Scientist: The target is a ribonuclease HI family protein from a Nitrosopumilales archaeon: MLLYEIYIDGSSRGNPGLSGIGVIGTHENKRLFSYREFIGIKTNNQAEYFALKRALQLSSYQTRNIRIKSDSILLVNQRSKKYKIRNMELKNISMEIANLEKLFDLVEYKHIMRTENSHADNEANSAIDDYVKYQKRKVANGSSEDSELF

The starting design is a 92-residue minibinder: MLDVKKLIKIGKKKLKKAKSKKEKKVLKFLIRAFEILDKLEKNELISEEEFKFYRKHRSKFPEILQAELDRAMKEYLDKVAEIRVKLHDLTQ

Predicted starting complex, target first:
Amino acid sequence: MLLYEIYIDGSSRGNPGLSGIGVIGTHENKRLFSYREFIGIKTNNQAEYFALKRALQLSSYQTRNIRIKSDSILLVNQRSKKYKIRNMELKNISMEIANLEKLFDLVEYKHIMRTENSHADNEANSAIDDYVKYQKRKVANGSSEDSELF
Amino acid sequence: MLDVKKLIKIGKKKLKKAKSKKEKKVLKFLIRAFEILDKLEKNELISEEEFKFYRKHRSKFPEILQAELDRAMKEYLDKVAEIRVKLHDLTQ
């Protein structure tokens, strides 16, 4: 059985800092979708877990059988080995993830090297860049642009 | 926050008067994006086709529309997932 393979990355500029996530869905080495999202001020580990949450949500529309690929050895070990999570915010999101995993027949976790995760990393960093550009433009303009959309 | 109902009305009025294929195509594209945003703001379910349209075209929307759709979609994804998990638990 060939699994959908979902690459995830969380990026934080600081720990904590401005954070983004990237999710790349593939099947049989063919890219099916990409997703990026700015997630506010987070730690590195929080960003990785948000990326996982979103990946499960997005993948549940496509399949019940997936492999999550992450360059975060901590995340992979915690999901694969059921490591104890001491941080309260990580505990809360981990509970959300456990609930989301119920929507699948199979969720596998695989550690990959950072060099193998460049597309997800690019999406995560682009999400932060998009937010920064938008905030700069929003401050410069300051007002509603409803009529200018046409 | 965008006044989506107003923008849909304006877009549809302009579409009736549009003379070129290019103008009609752009108007239909924007109207569809506004209709999706309207559903998300009302907490209504969107179709698989509407979800695929958002994912495919997200980067092509004007920045303010893109930002509003992204915000609404984040909330939608969380709500739908919560409901699906609750339904799964009830059918155990």
């Amino acid at each position: 059985m060939l699994l959908y393979e979902i690459y995830i990355d969380g990026s934080s500029r600081g720990n904590p800092g401005l954070s983004g996530i990237g999710v790349i869905g593939t099947h049989e080495n063919k890219r099916l979708f990409s997703y990026r999202e700015f997630i506010g001020i987070k730690t590195n580990n929080q960003a990785e877990y948000f990326a996982l949450k979103r990946a499960l949500q997005l993948s549940s529309y496509q399949t019940r059988n997936i492999r999550i690929k992450s360059d975060s050895i901590l995340l992979v070990n915690q999901r694969s080995k059921k490591y104890k999570i001491r941080n309260m915010e990580l505990k809360n999101i981990s509970m959300e993830i456990a609930n989301l995993e119920k929507l699948f027949d199979l969720v596998e976790y695989k550690h990959i090297m950072r060099t193998e995760n460049s597309h997800a990393d690019n999406e995560a960093n682009s999400a932060i860049d998009d937010y920064v550009k938008y905030q700069k433009r929003k401050v410069a303009n300051g007002s509603s642009e409803d009529s200018e959309l046409f | 926050m965008l006044d989506v109902k107003k923008l849909i009305k304006i877009g549809k009025k302009k579409l009736k008067k549009a003379k070129s294929k290019k103008e009609k195509k752009v108007l239909k594209f924007l109207i569809r994006a506004f209709e999706i945003l309207d559903k998300l703001e009302k907490n209504e379910l969107i179709s698989e086709e509407e979800f695929k349209f958002y994912r495919k075209h997200r980067s092509k929307f004007p920045e303010i529309l893109q930002a509003e759709l992204d915000r609404a979609m984040k909330e939608y994804l969380d709500k739908v997932a919560e409901i699906r998990v609750k339904l799964h638990d009830l059918t155990q």

Where do they meet?

Colleague: The binder's long fourth helix runs along the target's helical residues, including Arg54, Gln57, Leu103 and Tyr134. Its third helix and the following loop reach a target strand at Phe33 and Arg36, and its first two helices gather around the target's tail, Leu149 and Phe150. Every structure and outcome here is a computed prediction, not a measurement.

Scientist: Each trial alters the parent, the best design so far. Does L27Y cost us anything in binding?

Colleague: No cost; predicted binding holds. Leu27, in the binder's second helix, rests against target Phe150, while tyrosine makes no lasting contact. That contact seems dispensable, but the parent stays.

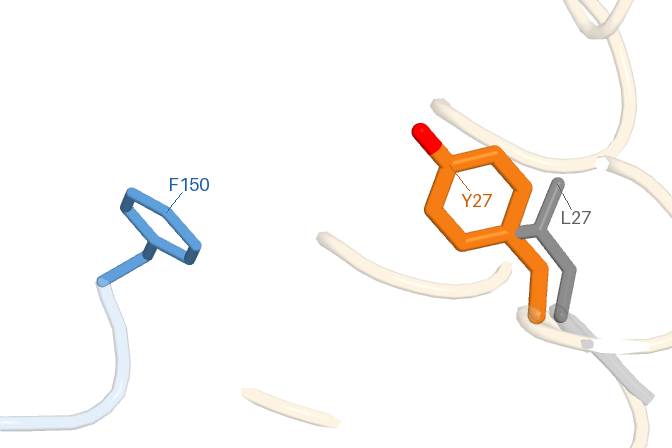
L27Y near target Phe150, with the old side chain gray, the new one orange and target residues blue. The close-ups each come from a single predicted structure, whose polar contacts are dashed; a bond that most other predictions lack is treated as absent in the text.

Scientist: How does L2T+L7V+G11N+D78N look for binding?

Colleague: Poor; predicted binding deteriorates, and the binder has no reliable placement. In the parent, Leu2 and Leu7 cover the target's tail, and Gly11 grazes it. Binder Asp78 forms salt bridges with target Lys53 and Arg54 and a hydrogen bond with Gln57. Neutral asparagine cannot form salt bridges, a plausible cause, but the changes can't be separated.

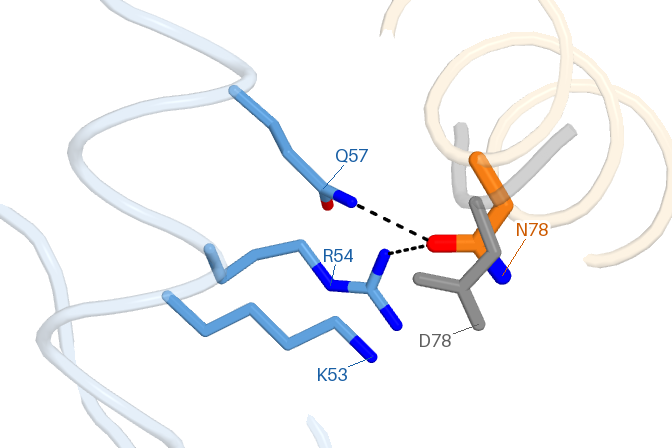
D78N with target Lys53, Arg54 and Gln57.

Scientist: Say what V80W does to the interaction with the target.

Colleague: It loosens the predicted interaction greatly, leaving the binding position uncertain. Val80, in the binder's fourth helix, only brushes target Tyr61. Tryptophan is probably too bulky for that space.

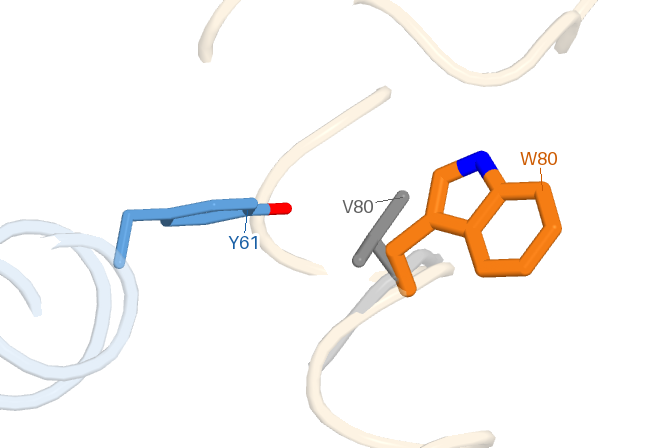
V80W beside target Tyr61.

Scientist: What's the binding outcome of L30K+I64R?

Colleague: A predicted improvement, and this becomes the parent. Binder Lys30 keeps leucine's packing against target Phe150 and adds a hydrogen bond to its backbone. Binder Ile64 hardly reaches target Leu149, whereas arginine forms a salt bridge with Asp146 and a hydrogen bond to the Ser144 backbone. Binder Asp3 and Leu27 lose their tail contacts. Positive charge plausibly suits this acidic tail, though neither change can claim the credit alone.

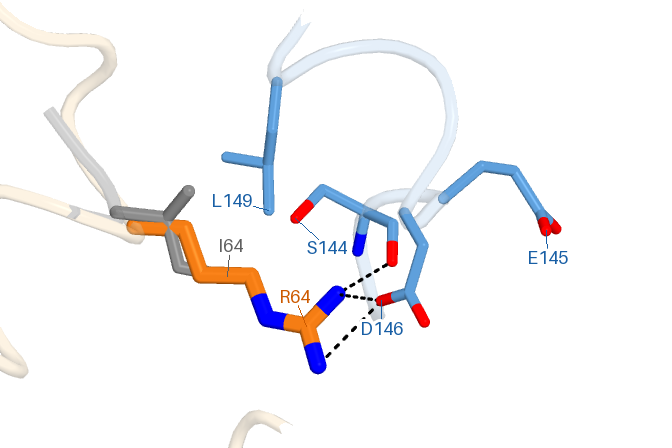
I64R with target Ser144, Glu145, Asp146 and Leu149.

Scientist: True or false: F34K+D78A would cost the binder some of its binding.

Colleague: True, much of the predicted binding is lost, with no dependable docking. Binder Phe34 offers an aromatic surface to target Leu149 and Phe150, and lysine puts a charge there. Alanine removes binder Asp78's ability to pair with target Lys53 and Arg54. Either could be responsible.

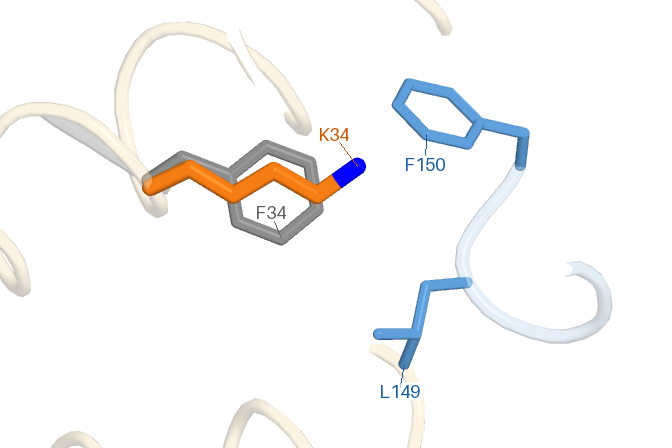
F34K, laid onto the parent's pose, with target Leu149 and Phe150.

Scientist: Does A81G cost us anything?

Colleague: Yes, predicted binding falls. Binder Ala81 sits against target Gln57, while glycine merely skims Leu100. Losing the methyl group probably leaves a gap, and glycine also tends to destabilize helices.

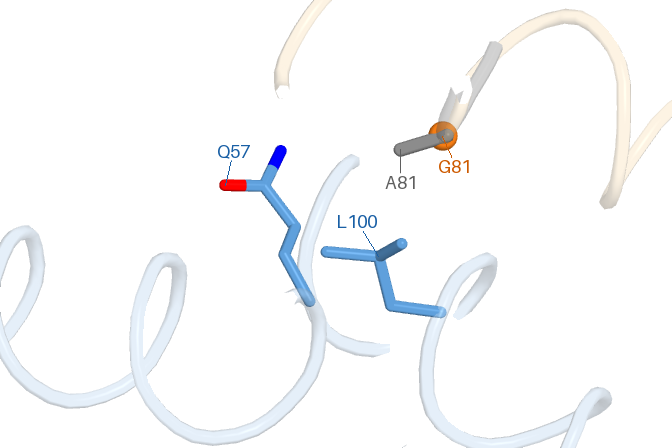
A81G with target Gln57 and Leu100.

Scientist: How does D89E look?

Colleague: Poor; modelled binding weakens. Near the end of the binder's fourth helix, both aspartate and the longer glutamate form a salt bridge with target Lys102, so the contacts don't explain the drop.

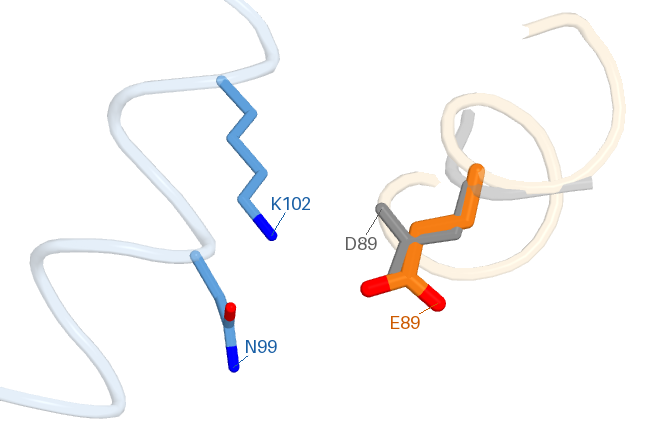
D89E with target Asn99 and Lys102.

Scientist: Say what K30L+E63V+L77P+H88E does to the interaction.

Colleague: It loosens it sharply in the prediction, and no clear binding mode emerges. The changes replace the binder's Lys30, bonded to target Phe150; Glu63, paired with Arg137; Leu77, nestled against Tyr35, Arg54 and Leu58; and His88, resting on Lys102. I suspect the proline, which tends to break a helix, but it isn't tested alone.

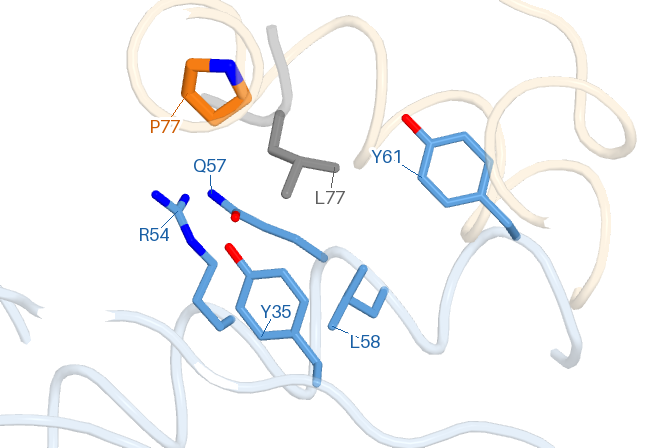
L77P, laid onto the parent's pose, with target Tyr35, Arg54, Gln57, Leu58 and Tyr61.

Scientist: What's the binding outcome of K14G+V80A+R84W+D89G?

Colleague: A large predicted reduction, with the binder's position unresolved. In the parent, Lys14 touches target Phe150, Val80 now lies against Tyr61, Arg84 hydrogen-bonds to Ser60 and leans on Leu103, and Asp89 pairs with Lys102. Shrinking three of these and putting a rigid ring in place of the arginine could do harm in several ways.

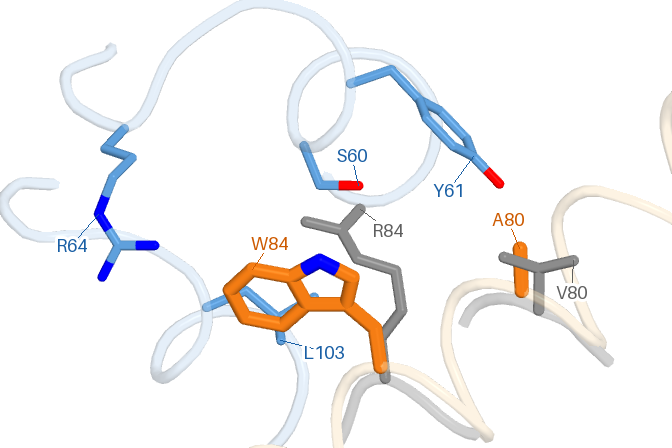
R84W and V80A with target Ser60, Tyr61, Arg64 and Leu103.

Scientist: True or false: F34L would cost the binder some binding.

Colleague: False; predicted binding is retained, and the parent stays. Leucine covers target Leu149 and Phe150 as phenylalanine does, suggesting that a hydrophobic side chain is enough. Nearby, binder Leu27 regains Phe150 and Lys30 moves its hydrogen bond to the Leu149 backbone, while Leu2 loses Leu149 and Arg64 loses Ser144.

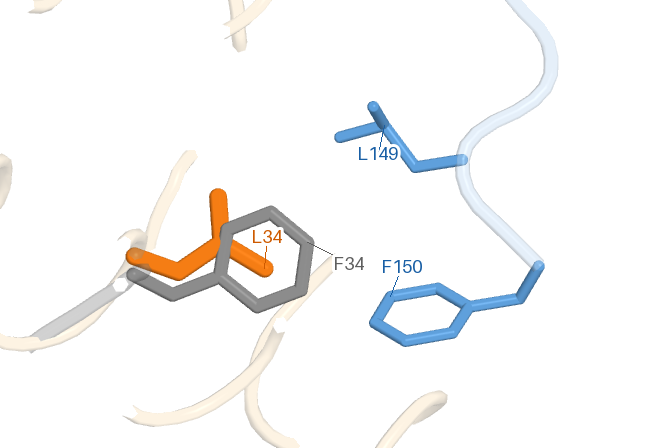
F34L with target Leu149 and Phe150.

Scientist: Does K74A cost us anything?

Colleague: No, it gains predicted binding and becomes the parent. Lys74, in the binder's fourth helix, reaches target Glu37 and the Phe38 backbone. Alanine gives those up, and its own backbone hydrogen-bonds to target Arg54. Perhaps removing a long, positive side chain lets that arginine approach. At the tail, binder Leu27 picks up Phe150 and Leu2 releases Leu149.

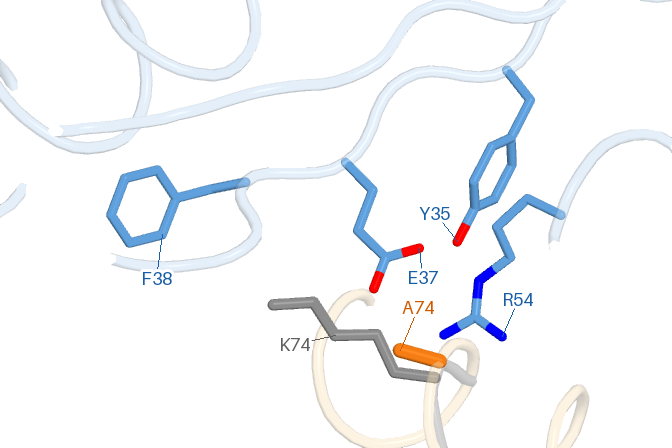
K74A with target Tyr35, Glu37, Phe38 and Arg54.

Scientist: How does E63V+R64K+A74K+R84K look?

Colleague: Poor; predicted binding declines. Binder Val63 still touches target Tyr134 and Arg137 but has no salt bridge. Binder Lys64 keeps the pairing with Asp146 but loses Ser144 and Leu149, and Lys84 keeps the hydrogen bonds to Ser60. Restoring binder Lys74 trades the bond to Arg54 for the old contacts. That undoes a helpful change, so it probably contributes.

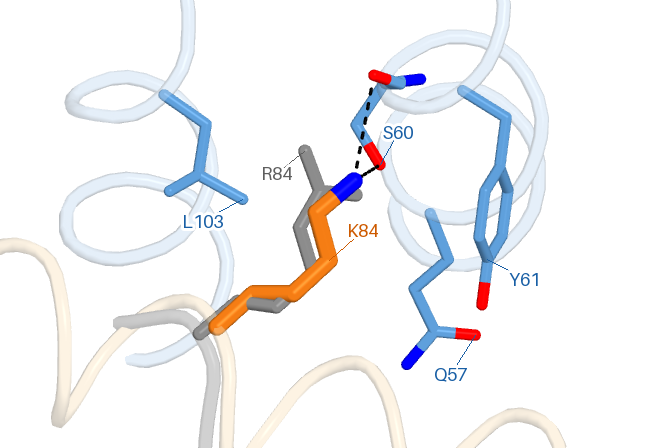
R84K with target Gln57, Ser60, Tyr61 and Leu103.

Scientist: Say what E63L does to the interaction.

Colleague: Nothing notable; the modelled interaction holds, and the parent is kept. At the start of the binder's fourth helix, leucine lies against target Tyr134 and Arg137 as glutamate does, without the salt bridge. Packing appears sufficient here.

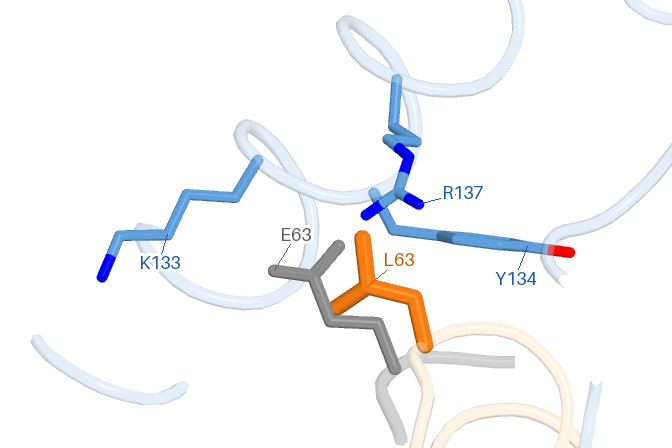
E63L with target Lys133, Tyr134 and Arg137.

Scientist: What's the binding outcome of R84K alone?

Colleague: No meaningful shift is predicted, so it isn't carried forward. Binder Lys84 still hydrogen-bonds to the target's Ser60 side chain and touches Leu103, though it lacks arginine's bond to the Ser60 backbone. Either long hydrogen-bond donor seems to serve.

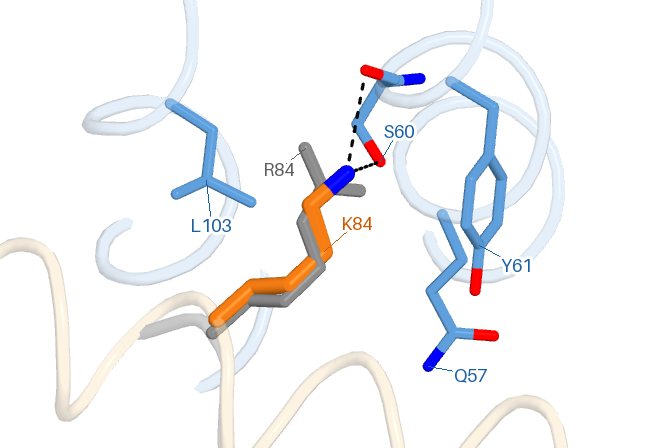
R84K with target Gln57, Ser60, Tyr61 and Leu103.

Scientist: True or false: I10L+F51A+R55L+V85A would cost the binder some binding.

Colleague: False; predicted binding is about the same, although the binder shifts on the target. Binder Leu10 keeps target Phe150, position 51 moves from target Leu58 to Tyr61, and binder Leu55 touches target Leu58 as well as Phe33. Binder Ala85 loses valine's hold on Asn99, Leu100 and Leu103. Elsewhere, binder Asp78 lets go of Lys53, while Glu48 and Lys52 reach target Tyr61 and Gln62. Gains may offset losses, and the parent stays.

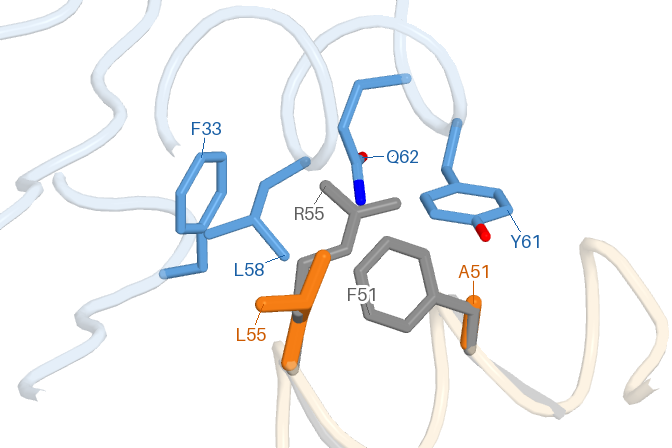
R55L and F51A, with the parent laid onto the new pose, near target Phe33, Leu58, Tyr61 and Gln62.

Scientist: Does V4S+R55L+R58L+E63L cost us anything?

Colleague: No, it gains predicted binding and becomes the parent. Binder position 4 has no persistent contact either way, and Leu55 only grazes the target strand where arginine rests on Phe33. Binder Leu63 again lies against Tyr134 and Arg137. Arg58, in a binder loop, pairs with target Asp130 but sits close to the like-charged Arg36. Leucine instead lies against Tyr35 and Arg36, and neighbouring binder Ser59 gains hydrogen bonds to Arg36 and Asp130. Relief of that repulsion is a plausible explanation, though R58L isn't isolated.

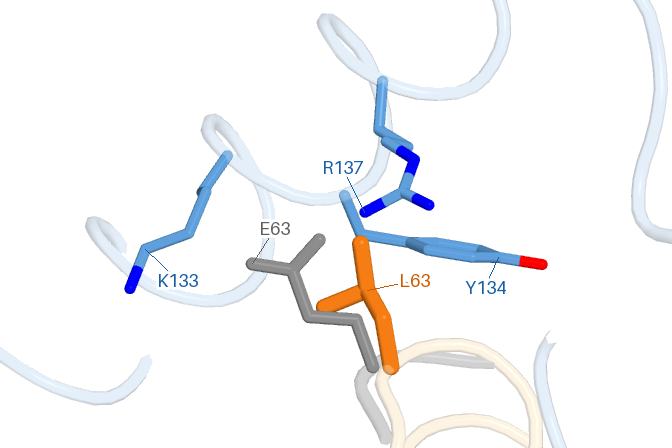
E63L with target Lys133, Tyr134 and Arg137.

Scientist: Which design comes out best overall?

Colleague: That one, with V4S+L30K+R55L+R58L+E63L+I64R+K74A relative to the start. Its predicted binding is far better, and its interface is modelled with confidence.

Its sequence is: MLDSKKLIKIGKKKLKKAKSKKEKKVLKFKIRAFEILDKLEKNELISEEEFKFYLKHLSKFPLRLQAELDRAMAEYLDKVAEIRVKLHDLTQ

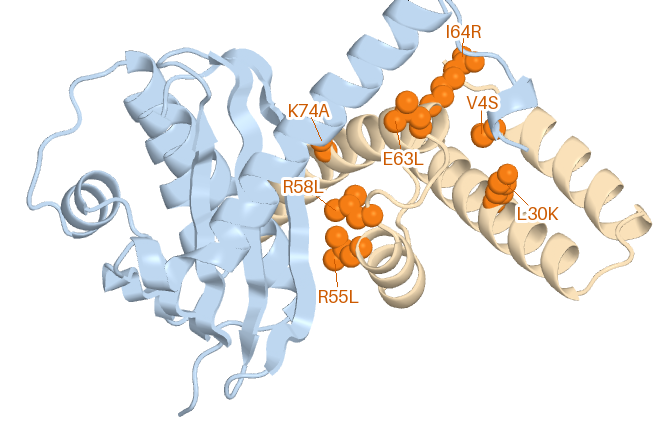
The final complex, with the target pale blue, the binder pale orange and side chains that differ from the start as orange spheres.

Scientist: So what does this target want from a binder?

Colleague: The predictions favor an intact fourth helix with small side chains at binder positions 74, 80 and 81: alanine, valine and alanine. The best design also keeps Leu77 against target Tyr35, Arg54 and Leu58, and acidic Asp78 facing Lys53 and Arg54, though neither is tested alone. Binder position 84 takes arginine or lysine for target Ser60, and position 89 prefers aspartate for Lys102.

At the target's tail, they favor a hydrophobic residue at binder position 34, with Lys30 and Arg64 together supplying positive charge and backbone hydrogen bonds. Leucine suits binder position 63 and, in combination, position 58 beside target Arg36.

Avoid tryptophan at binder position 80, glycine at 81, glutamate at 89 and lysine at 74. With less certainty, the predictions also argue against proline in the long helix, neutralizing Asp78, and a charge at position 34.